A binder at this site had to cover a mostly helical surface where aliphatic and aromatic side chains lay beside serine and threonine hydroxyls, so it had to bury nonpolar groups without leaving polar ones unpaired. The target was an anti-sigma factor antagonist from Micromonosporaceae, and the binder was a 123-residue nanobody. Every structure and every effect on binding described here came from computation, not from experiment.

Target sequence: MSRLVPDQEPLVVEVADSVVTVRGDLDFPCAEALRVALTSALDRDPATLTVDVERLTFIDSTGLAVLVYAWQRGQEAGVPVVLRSVPRFLTSILDITGVGELMARPAGATTAASA

Starting binder sequence: QLQLVESGGGLVQAGGSLRLSCTASGFPEIMGWFRQGPGKEREFVASIDLIGININYADSVKGRFTISRDNAKNTLYLQMNSLKSEDTAVYYCAATNFHDSGDTSSPSAYDYWGKGTRVTVSS

Backbone model:
């Protein structure tokens, strides 16, 4: 083996019931796959949607927008969307952007009757 | 179906300041401000991404205007300082949920638009 450090790999998304697991780089070229997976998982109306990010290695603005979009869809449906096993770099981004505070809000606000 | 509502427009003297707000019903990846002056085409003013790292300004407003967003409040801001008569326009909030590498200074990059708020700068 002449090369021991592999190149960064595309996003891998795995769905098991109400847990969506992500690994690799969550960025513009591949964020659509996660958006579709999260939307489909929410359409099944789970009690909670968990996004496991333990092995996430990078995120850009598009990737973050996908996570927030899924969270908002959950709020509208009364489904908590939670991040699990958040790596340190992502904690910093969530703090700086205010998205961490946003996503910590309880699900199921009073918006069921509004358009 | 993202809703955008601008506010904060008004009459202000040249050299003055004004702060525009735009409340969104969601959290679009890209938000921006455009403006349309009397007899002119709609033109780009500023844009900002969700992380707040990719910020762009039209040359005509650099150093005078500051775009920012507060994601916890779903609100986009435009701080306008050192206002000039040529800044007189209807200012529009614009957004797109997911950026697909288009030019954020182009109106075609934005899927959603507010109805606008009028800014009049008098001498």
């Amino acid at each position: 083996m002449s090369r021991l450090v592999p190149d960064q790999e595309p996003l891998v998304v795995e769905v098991a019931d109400s847990v969506v697991t992500v690994r690799g780089d969550l960025d513009f070229p591949c964020a659509e796959a996660l958006r579709v997976a999260l939307t489909s998982a929410l359409d099944r109306d789970p009690a909670t949607l968990t996004v496991d990010v333990e092995r996430l290695t990078f995120i850009d603005s598009t990737g973050l927008a996908v996570l927030v979009y899924a969270w908002q869809r959950g709020q509208e449906a009364g489904v908590p969307v939670v991040l699990r096993s958040v790596p340190r770099f992502l904690t910093s981004i969530l703090d700086i952007t205010g998205v961490g505070e946003l996503m910590a809000r309880p699900a199921g606000a009073t918006t069921a009757a509004s358009a | 179906q993202l809703q955008l509502v601008e506010s904060g427009g008004g009459l202000v003297q040249a050299g003055g300041s004004l702060r525009l707000s735009c409340t969104a019903s969601g959290f679009p990846e890209i938000m921006g401000w455009f403006r349309q002056g009397p007899g002119k085409e709609r033109e780009f003013v500023a844009s900002i991404d969700l992380i707040g790292i990719n910020i762009n300004y039209a040359d005509s407003v650099k150093g005078r205007f500051t775009i920012s967003r507060d994601n916890a409040k779903n609100t986009l801001y435009l701080q306008m300082n050192s206002l000039k008569s040529e800044d007189t326009a209807v200012y529009y909030c614009a957004a797109t949920n997911f950026h697909d590498s288009g030019d954020t200074s182009s109106p075609s990059a934005y899927d959603y638009w507010g109805k606008g708020t009028r800014v009049t700068v008098s001498s």

Residues were numbered sequentially along each chain, not by an antibody scheme. Each variant was made by editing the incumbent, the best binder up to that point.

The first edit, F27N, replaced a binder phenylalanine that lay against target V68, W71, Q72 and L102. Under this edit, predicted affinity fell sharply, and the starting design stayed. The variant could not be placed reliably on the target, perhaps because a polar amide was a poor cover for this largely nonpolar patch.

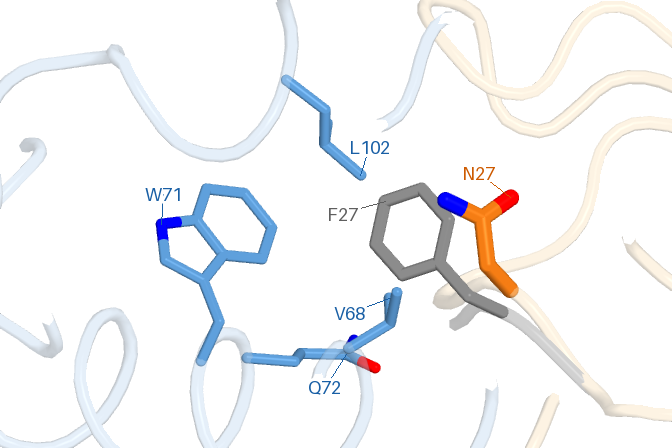
F27N overlaid on the incumbent's pose, with the old side chain gray, the new one orange, and target V68, W71, Q72 and L102 blue. The close-ups each come from a single predicted structure, whose polar contacts are dashed; some don't hold up in repeat predictions, and the text doesn't count them.

F27V took the same ring away from the same patch. By the model's reckoning, this variant was a stronger binder, and it became the incumbent. Valine touched only target V68, so the contacts alone did not explain the gain. A compact nonpolar group may have let the surrounding loop settle more comfortably.

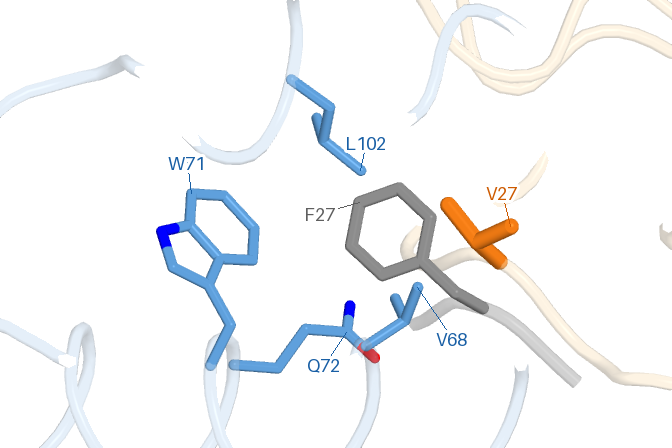
F27V beside target V68, W71, Q72 and L102.

V27F restored the ring at target V68, while E29V removed a glutamate that touched target S61, T62 and A65 and hydrogen-bonded to the side chain and backbone of T62. The pair was predicted to leave the binder holding far less tightly and was dropped. The binder shifted, with F27 meeting target V68, Q72 and L102, and V29 resting on target S61 and T62 without hydrogen bonds. Losing those bonds probably hurt, although E29V was not tested alone.

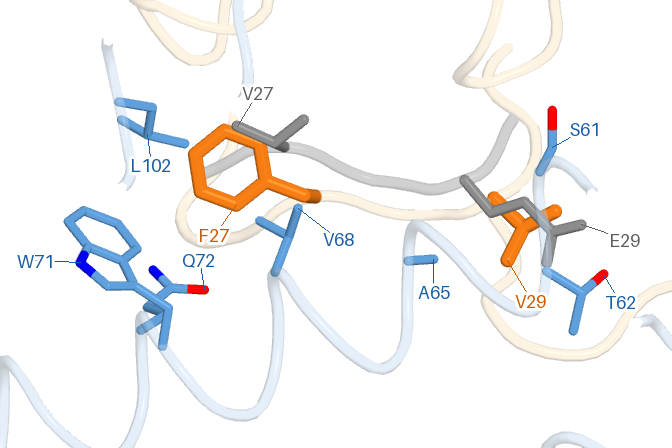
V27F and E29V with target S61, T62, A65, V68, W71, Q72 and L102.

E29Y and D49Y replaced two binder carboxylates, the first hydrogen-bonded to target T62 and the second to target S61. Introducing both tyrosines greatly lowered predicted affinity, and the incumbent stood. No dependable model of the complex emerged. The rings may have crowded this polar corner, but the pair could not show how much each contributed.

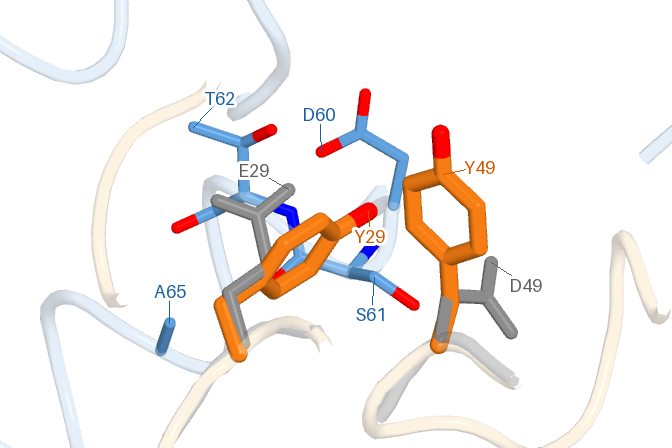
E29Y and D49Y overlaid on the incumbent's pose near target D60, S61, T62 and A65.

E29N put a shorter, neutral amide in place of the glutamate at target S61, T62 and A65. In this variant, the modelled interaction was about preserved, and E29 stayed. Asparagine hydrogen-bonded to target S61 and T62 and still touched A65. Elsewhere, binder D100 met target F28, and binder I51 lost a backbone hydrogen bond to target S61. Hydrogen bonding therefore seemed more important than charge at position 29.

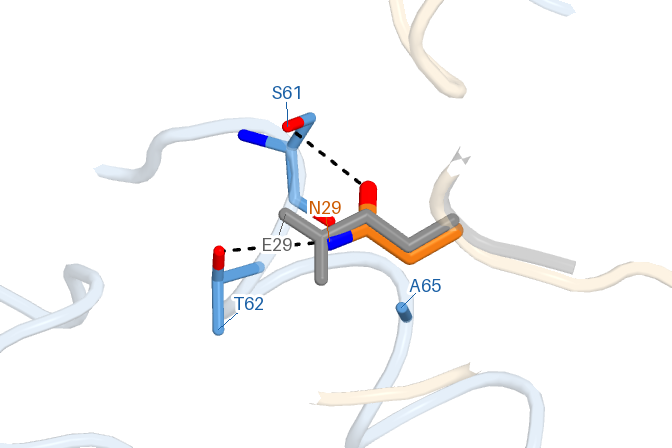
E29N beside target S61, T62 and A65.

H99P replaced a histidine that only grazed target F28. Under this edit, computed affinity held about steady, and the incumbent was unchanged. Proline was just as peripheral. Binder F98 gained contact with target T62 while binder E29 lost its bond to the T62 backbone, changes that may have offset each other.

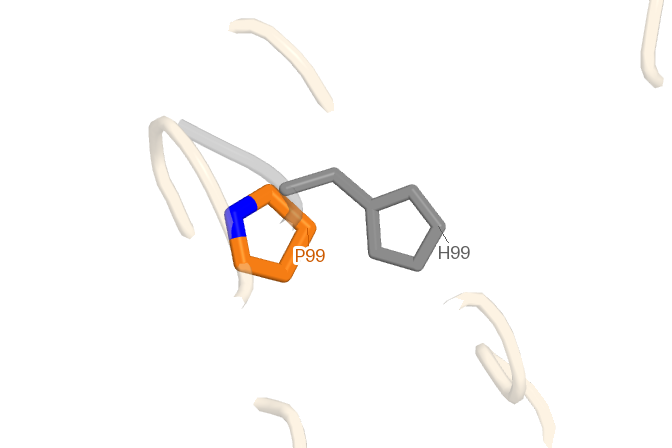
H99P, with no target residue close enough to be drawn.

D49Y, this time alone, replaced the aspartate that touched and hydrogen-bonded to target S61. The model judged the variant a far weaker binder, and it was discarded. Its position on the target was uncertain. This edit was thus enough to cause a large loss without E29Y, plausibly because the space beside target S61 could not take a ring.

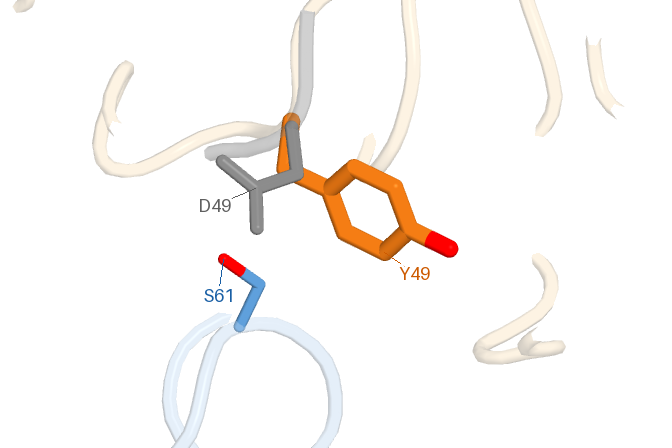
D49Y overlaid on the incumbent's pose beside target S61.

N97Q added a methylene to an asparagine that scarcely reached target A65. The edit was predicted to leave the binder holding more tightly, and it joined V27 in the incumbent. Glutamine lay against target Y69, suggesting that the extra length brought the same amide chemistry within reach of the aromatic ring.

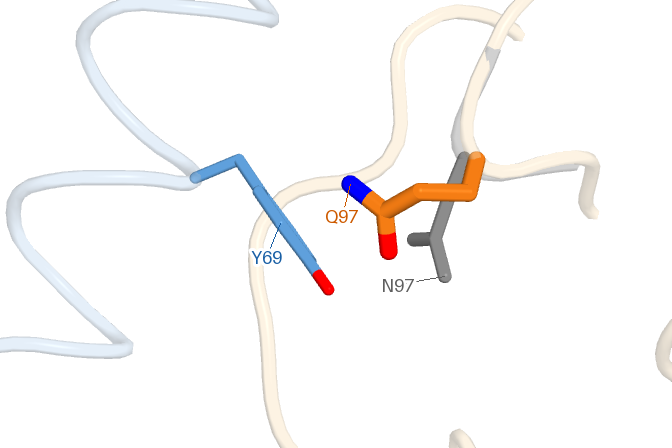
N97Q beside target Y69.

S101D changed a serine in marginal contact with target F28. Introducing the aspartate kept predicted affinity about the same, and the edit was not carried forward. The new side chain did rest against target F28, but a carboxylate probably had little to gain from a nonpolar ring.

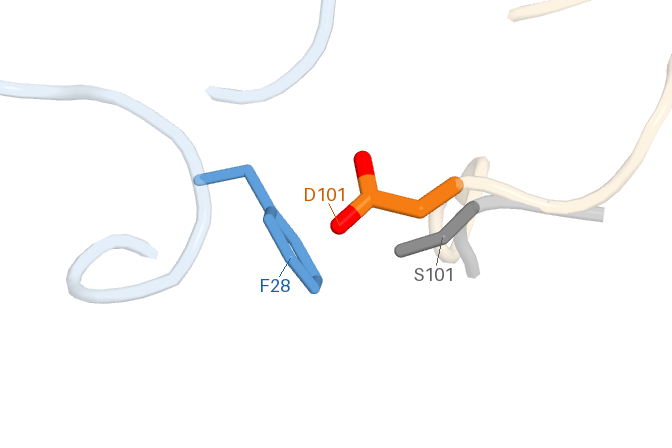
S101D beside target F28.

L50I and I51L swapped two neighbouring isomers. Binder L50 had touched target L64 and A65, and binder I51 had touched target D60, S61 and T97. In this variant, the computed interaction was strengthened, and both edits entered the incumbent. I50 added target S61 to the earlier contacts, L51 kept target D60 and S61 but left T97, and binder E29 gained a hydrogen bond to S61. Altered branching apparently improved the fit around that serine, though neither edit could be credited separately.

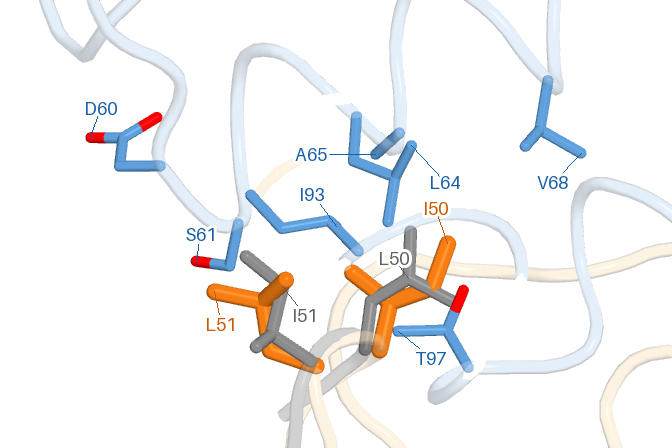
L50I and I51L with target D60, S61, L64, A65, V68, I93 and T97.

G26Y placed a large side chain where glycine had only brushed target Q72. Under this edit, predicted affinity was essentially unchanged, so glycine remained. Tyrosine touched target Y69, Q72 and E76 and hydrogen-bonded to E76. These additions brought no clear benefit, possibly because desolvation or loop strain cancelled their value.

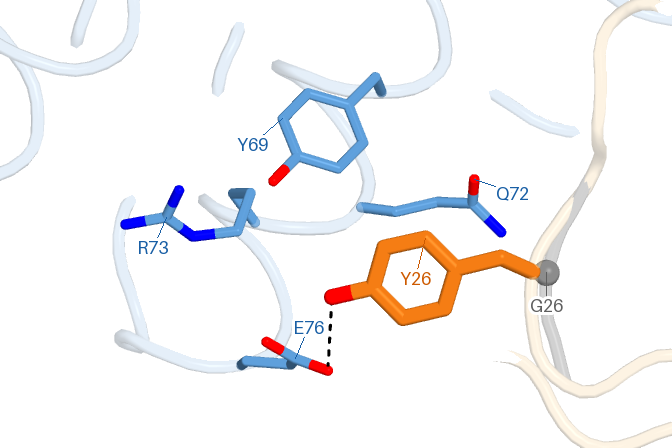
G26Y beside target Y69, Q72, R73 and E76.

I50F enlarged the isoleucine seated on target S61, L64 and A65. By the model's estimate, this variant bound far more weakly than the incumbent, which kept I50. Phenylalanine touched target L64, V68 and V99 and made a backbone hydrogen bond to S61, but it left A65, and binder E29 lost its bond to target S61. The ring likely disturbed the close fit available to an aliphatic chain.

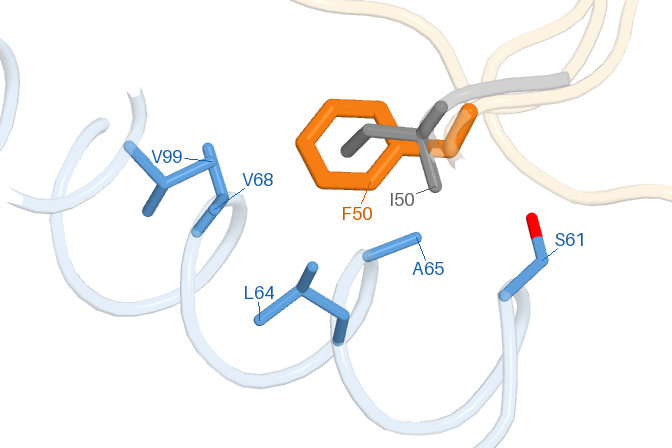
I50F with target S61, L64, A65, V68 and V99.

G26R and F98M changed both the glycine near target Q72 and a phenylalanine lying against target R35, A65, V66 and Y69. Together they were expected to leave the binder attached much less tightly, and neither was kept. The model found no trustworthy arrangement for the complex. Loss of the ring's broad packing surface was a plausible cause, but the arginine could also have contributed.

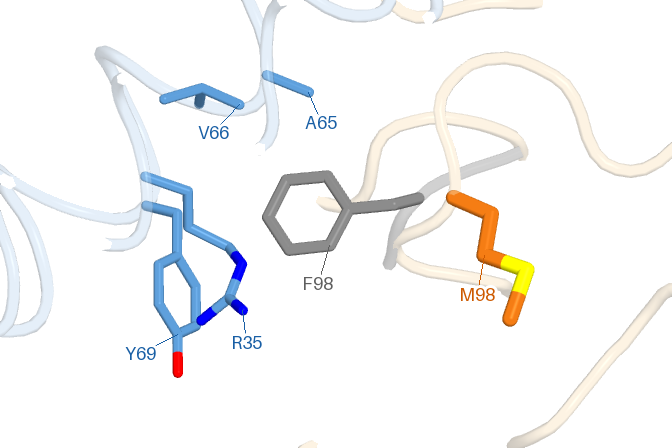
F98M overlaid on the incumbent's pose near target R35, A65, V66 and Y69.

F98Y added only a hydroxyl to the ring that contacted target R35, A65, V66 and Y69. Introducing it lowered computed affinity steeply, and F98 stayed. Tyrosine retained target R35 and V66 but lost A65 and Y69. The hydroxyl may have lacked room or a polar partner, displacing the ring.

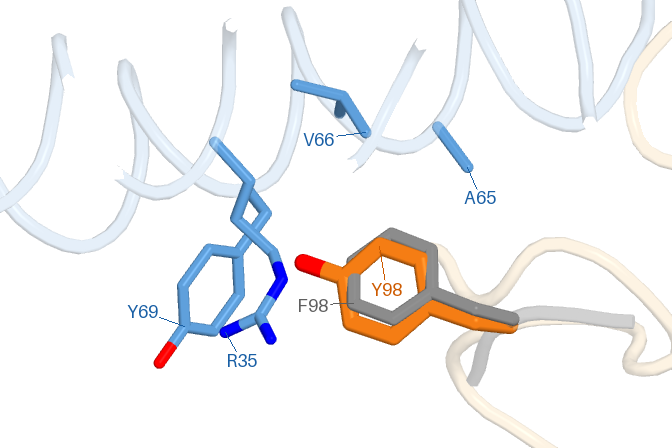
F98Y beside target R35, A65, V66 and Y69.

V27Y enlarged the valine on target V68, while I50V trimmed the isoleucine on target S61, L64 and A65. In this variant, the predicted interaction was weakened, and the incumbent held. Y27 reached target V68, W71, Q72 and L102, whereas V50 lost target A65. Binder L51 also gained target L64, and binder A72 lost target E101. Either renewed bulk at position 27 or reduced packing at position 50 could have been responsible.

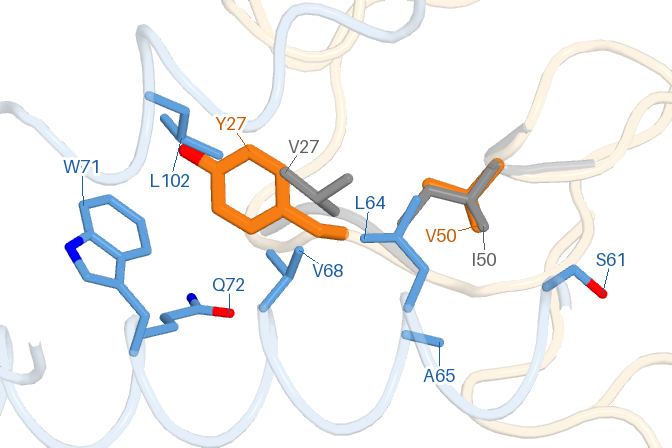
V27Y and I50V with target S61, L64, A65, V68, W71, Q72 and L102.

L51S replaced the leucine lying over target D60 and S61. Under this edit, modelled affinity dropped a long way, and leucine was retained. No bound position could be assigned with confidence. Although its target neighbours were polar, position 51 seemed to need the nonpolar bulk that leucine or isoleucine supplied.

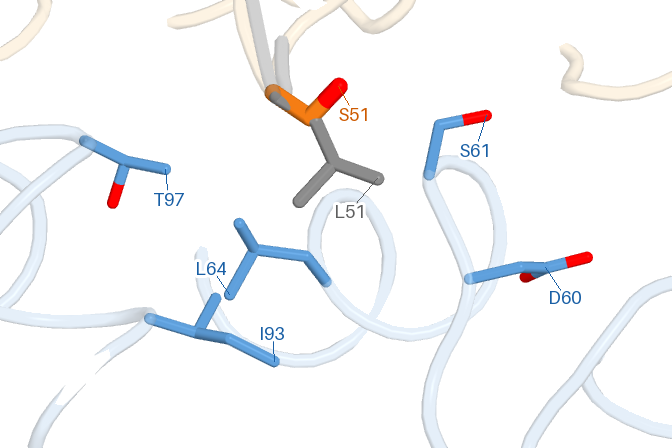
L51S overlaid on the incumbent's pose near target D60, S61, L64, I93 and T97.

V27N and H99S replaced the valine on target V68 and a histidine at the fringe of target F28 and T62. The model rated this variant a much weaker binder, and it was set aside. Its contacts could not be read reliably. Asparagine at position 27 was the likelier cause, given its earlier effect and the tolerance for proline at position 99, but H99S was not tested alone.

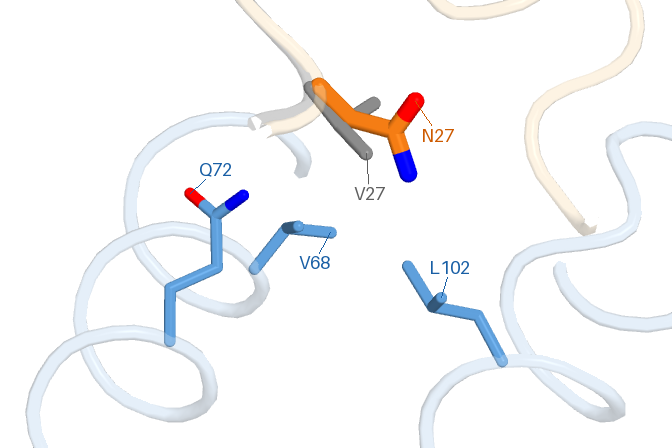
V27N overlaid on the incumbent's pose near target V68, Q72 and L102.

E29S shortened the glutamate that hydrogen-bonded to target S61 and T62, and D49T replaced the aspartate resting on target S61. The pair was predicted to leave binding far looser and was not adopted. No convincing complex was obtained. Serine may have been too short to maintain the hydrogen bonds, or branched threonine may have fitted poorly; the two effects were not separated.

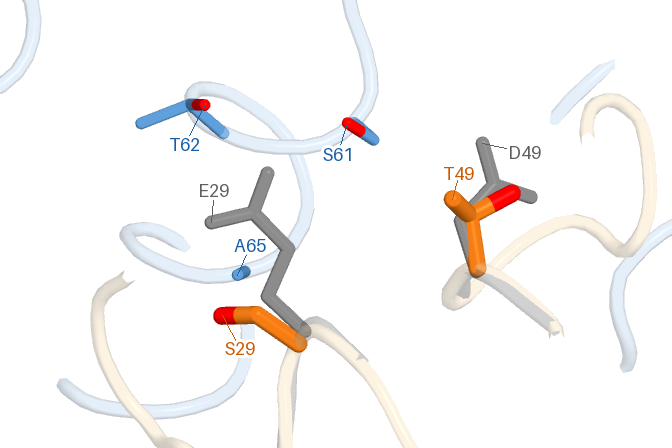
E29S and D49T overlaid on the incumbent's pose near target S61, T62 and A65.

The best design overall carried F27V, L50I, I51L and N97Q. It was predicted to bind far better than the starting design, and its interface was modelled with confidence.

Final binder sequence: QLQLVESGGGLVQAGGSLRLSCTASGVPEIMGWFRQGPGKEREFVASIDILGININYADSVKGRFTISRDNAKNTLYLQMNSLKSEDTAVYYCAATQFHDSGDTSSPSAYDYWGKGTRVTVSS

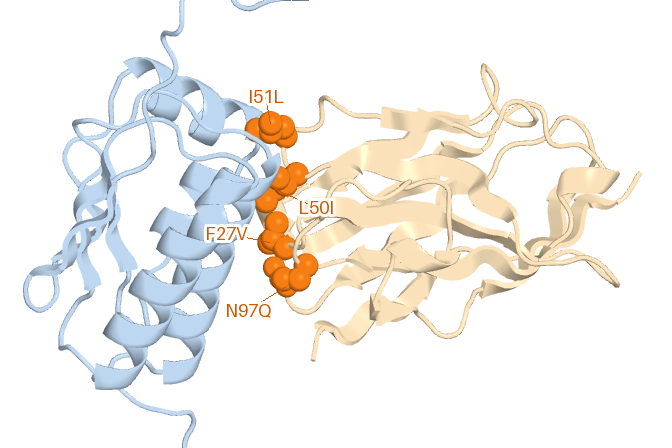
The whole final complex, with the target pale blue, the binder pale orange, and side chains that differ from the start shown as orange spheres.

The predictions favored closely fitted nonpolar side chains around a hydrogen-bonding centre at target S61 and T62. Binder position 29 called for a polar group able to reach those residues, with glutamate and asparagine doing about equally well, and aspartate remained the choice at position 49. Beside them, isoleucine at 50 and leucine at 51 were the best pair tried for covering target D60, S61, L64 and A65. Further along the site, the model preferred a compact valine at 27 against target V68, glutamine at 97 reaching target Y69, and phenylalanine at 98 across target R35, A65, V66 and Y69. Binder N71 and A72 supplied hydrogen bonds to target T97 and R105, respectively, but their importance was untested.

The predictions argued against asparagine at binder position 27, aromatic rings at 49 or 50, serine at 51 and tyrosine at 98. Valine, tyrosine and serine at 29 also fared badly, though only in combination with other edits. The single edits at positions 26, 99 and 101 made little difference even when they added contacts, so predicted binding to this target depended more on the shape and polarity of the central side chains than on how many target residues the binder touched.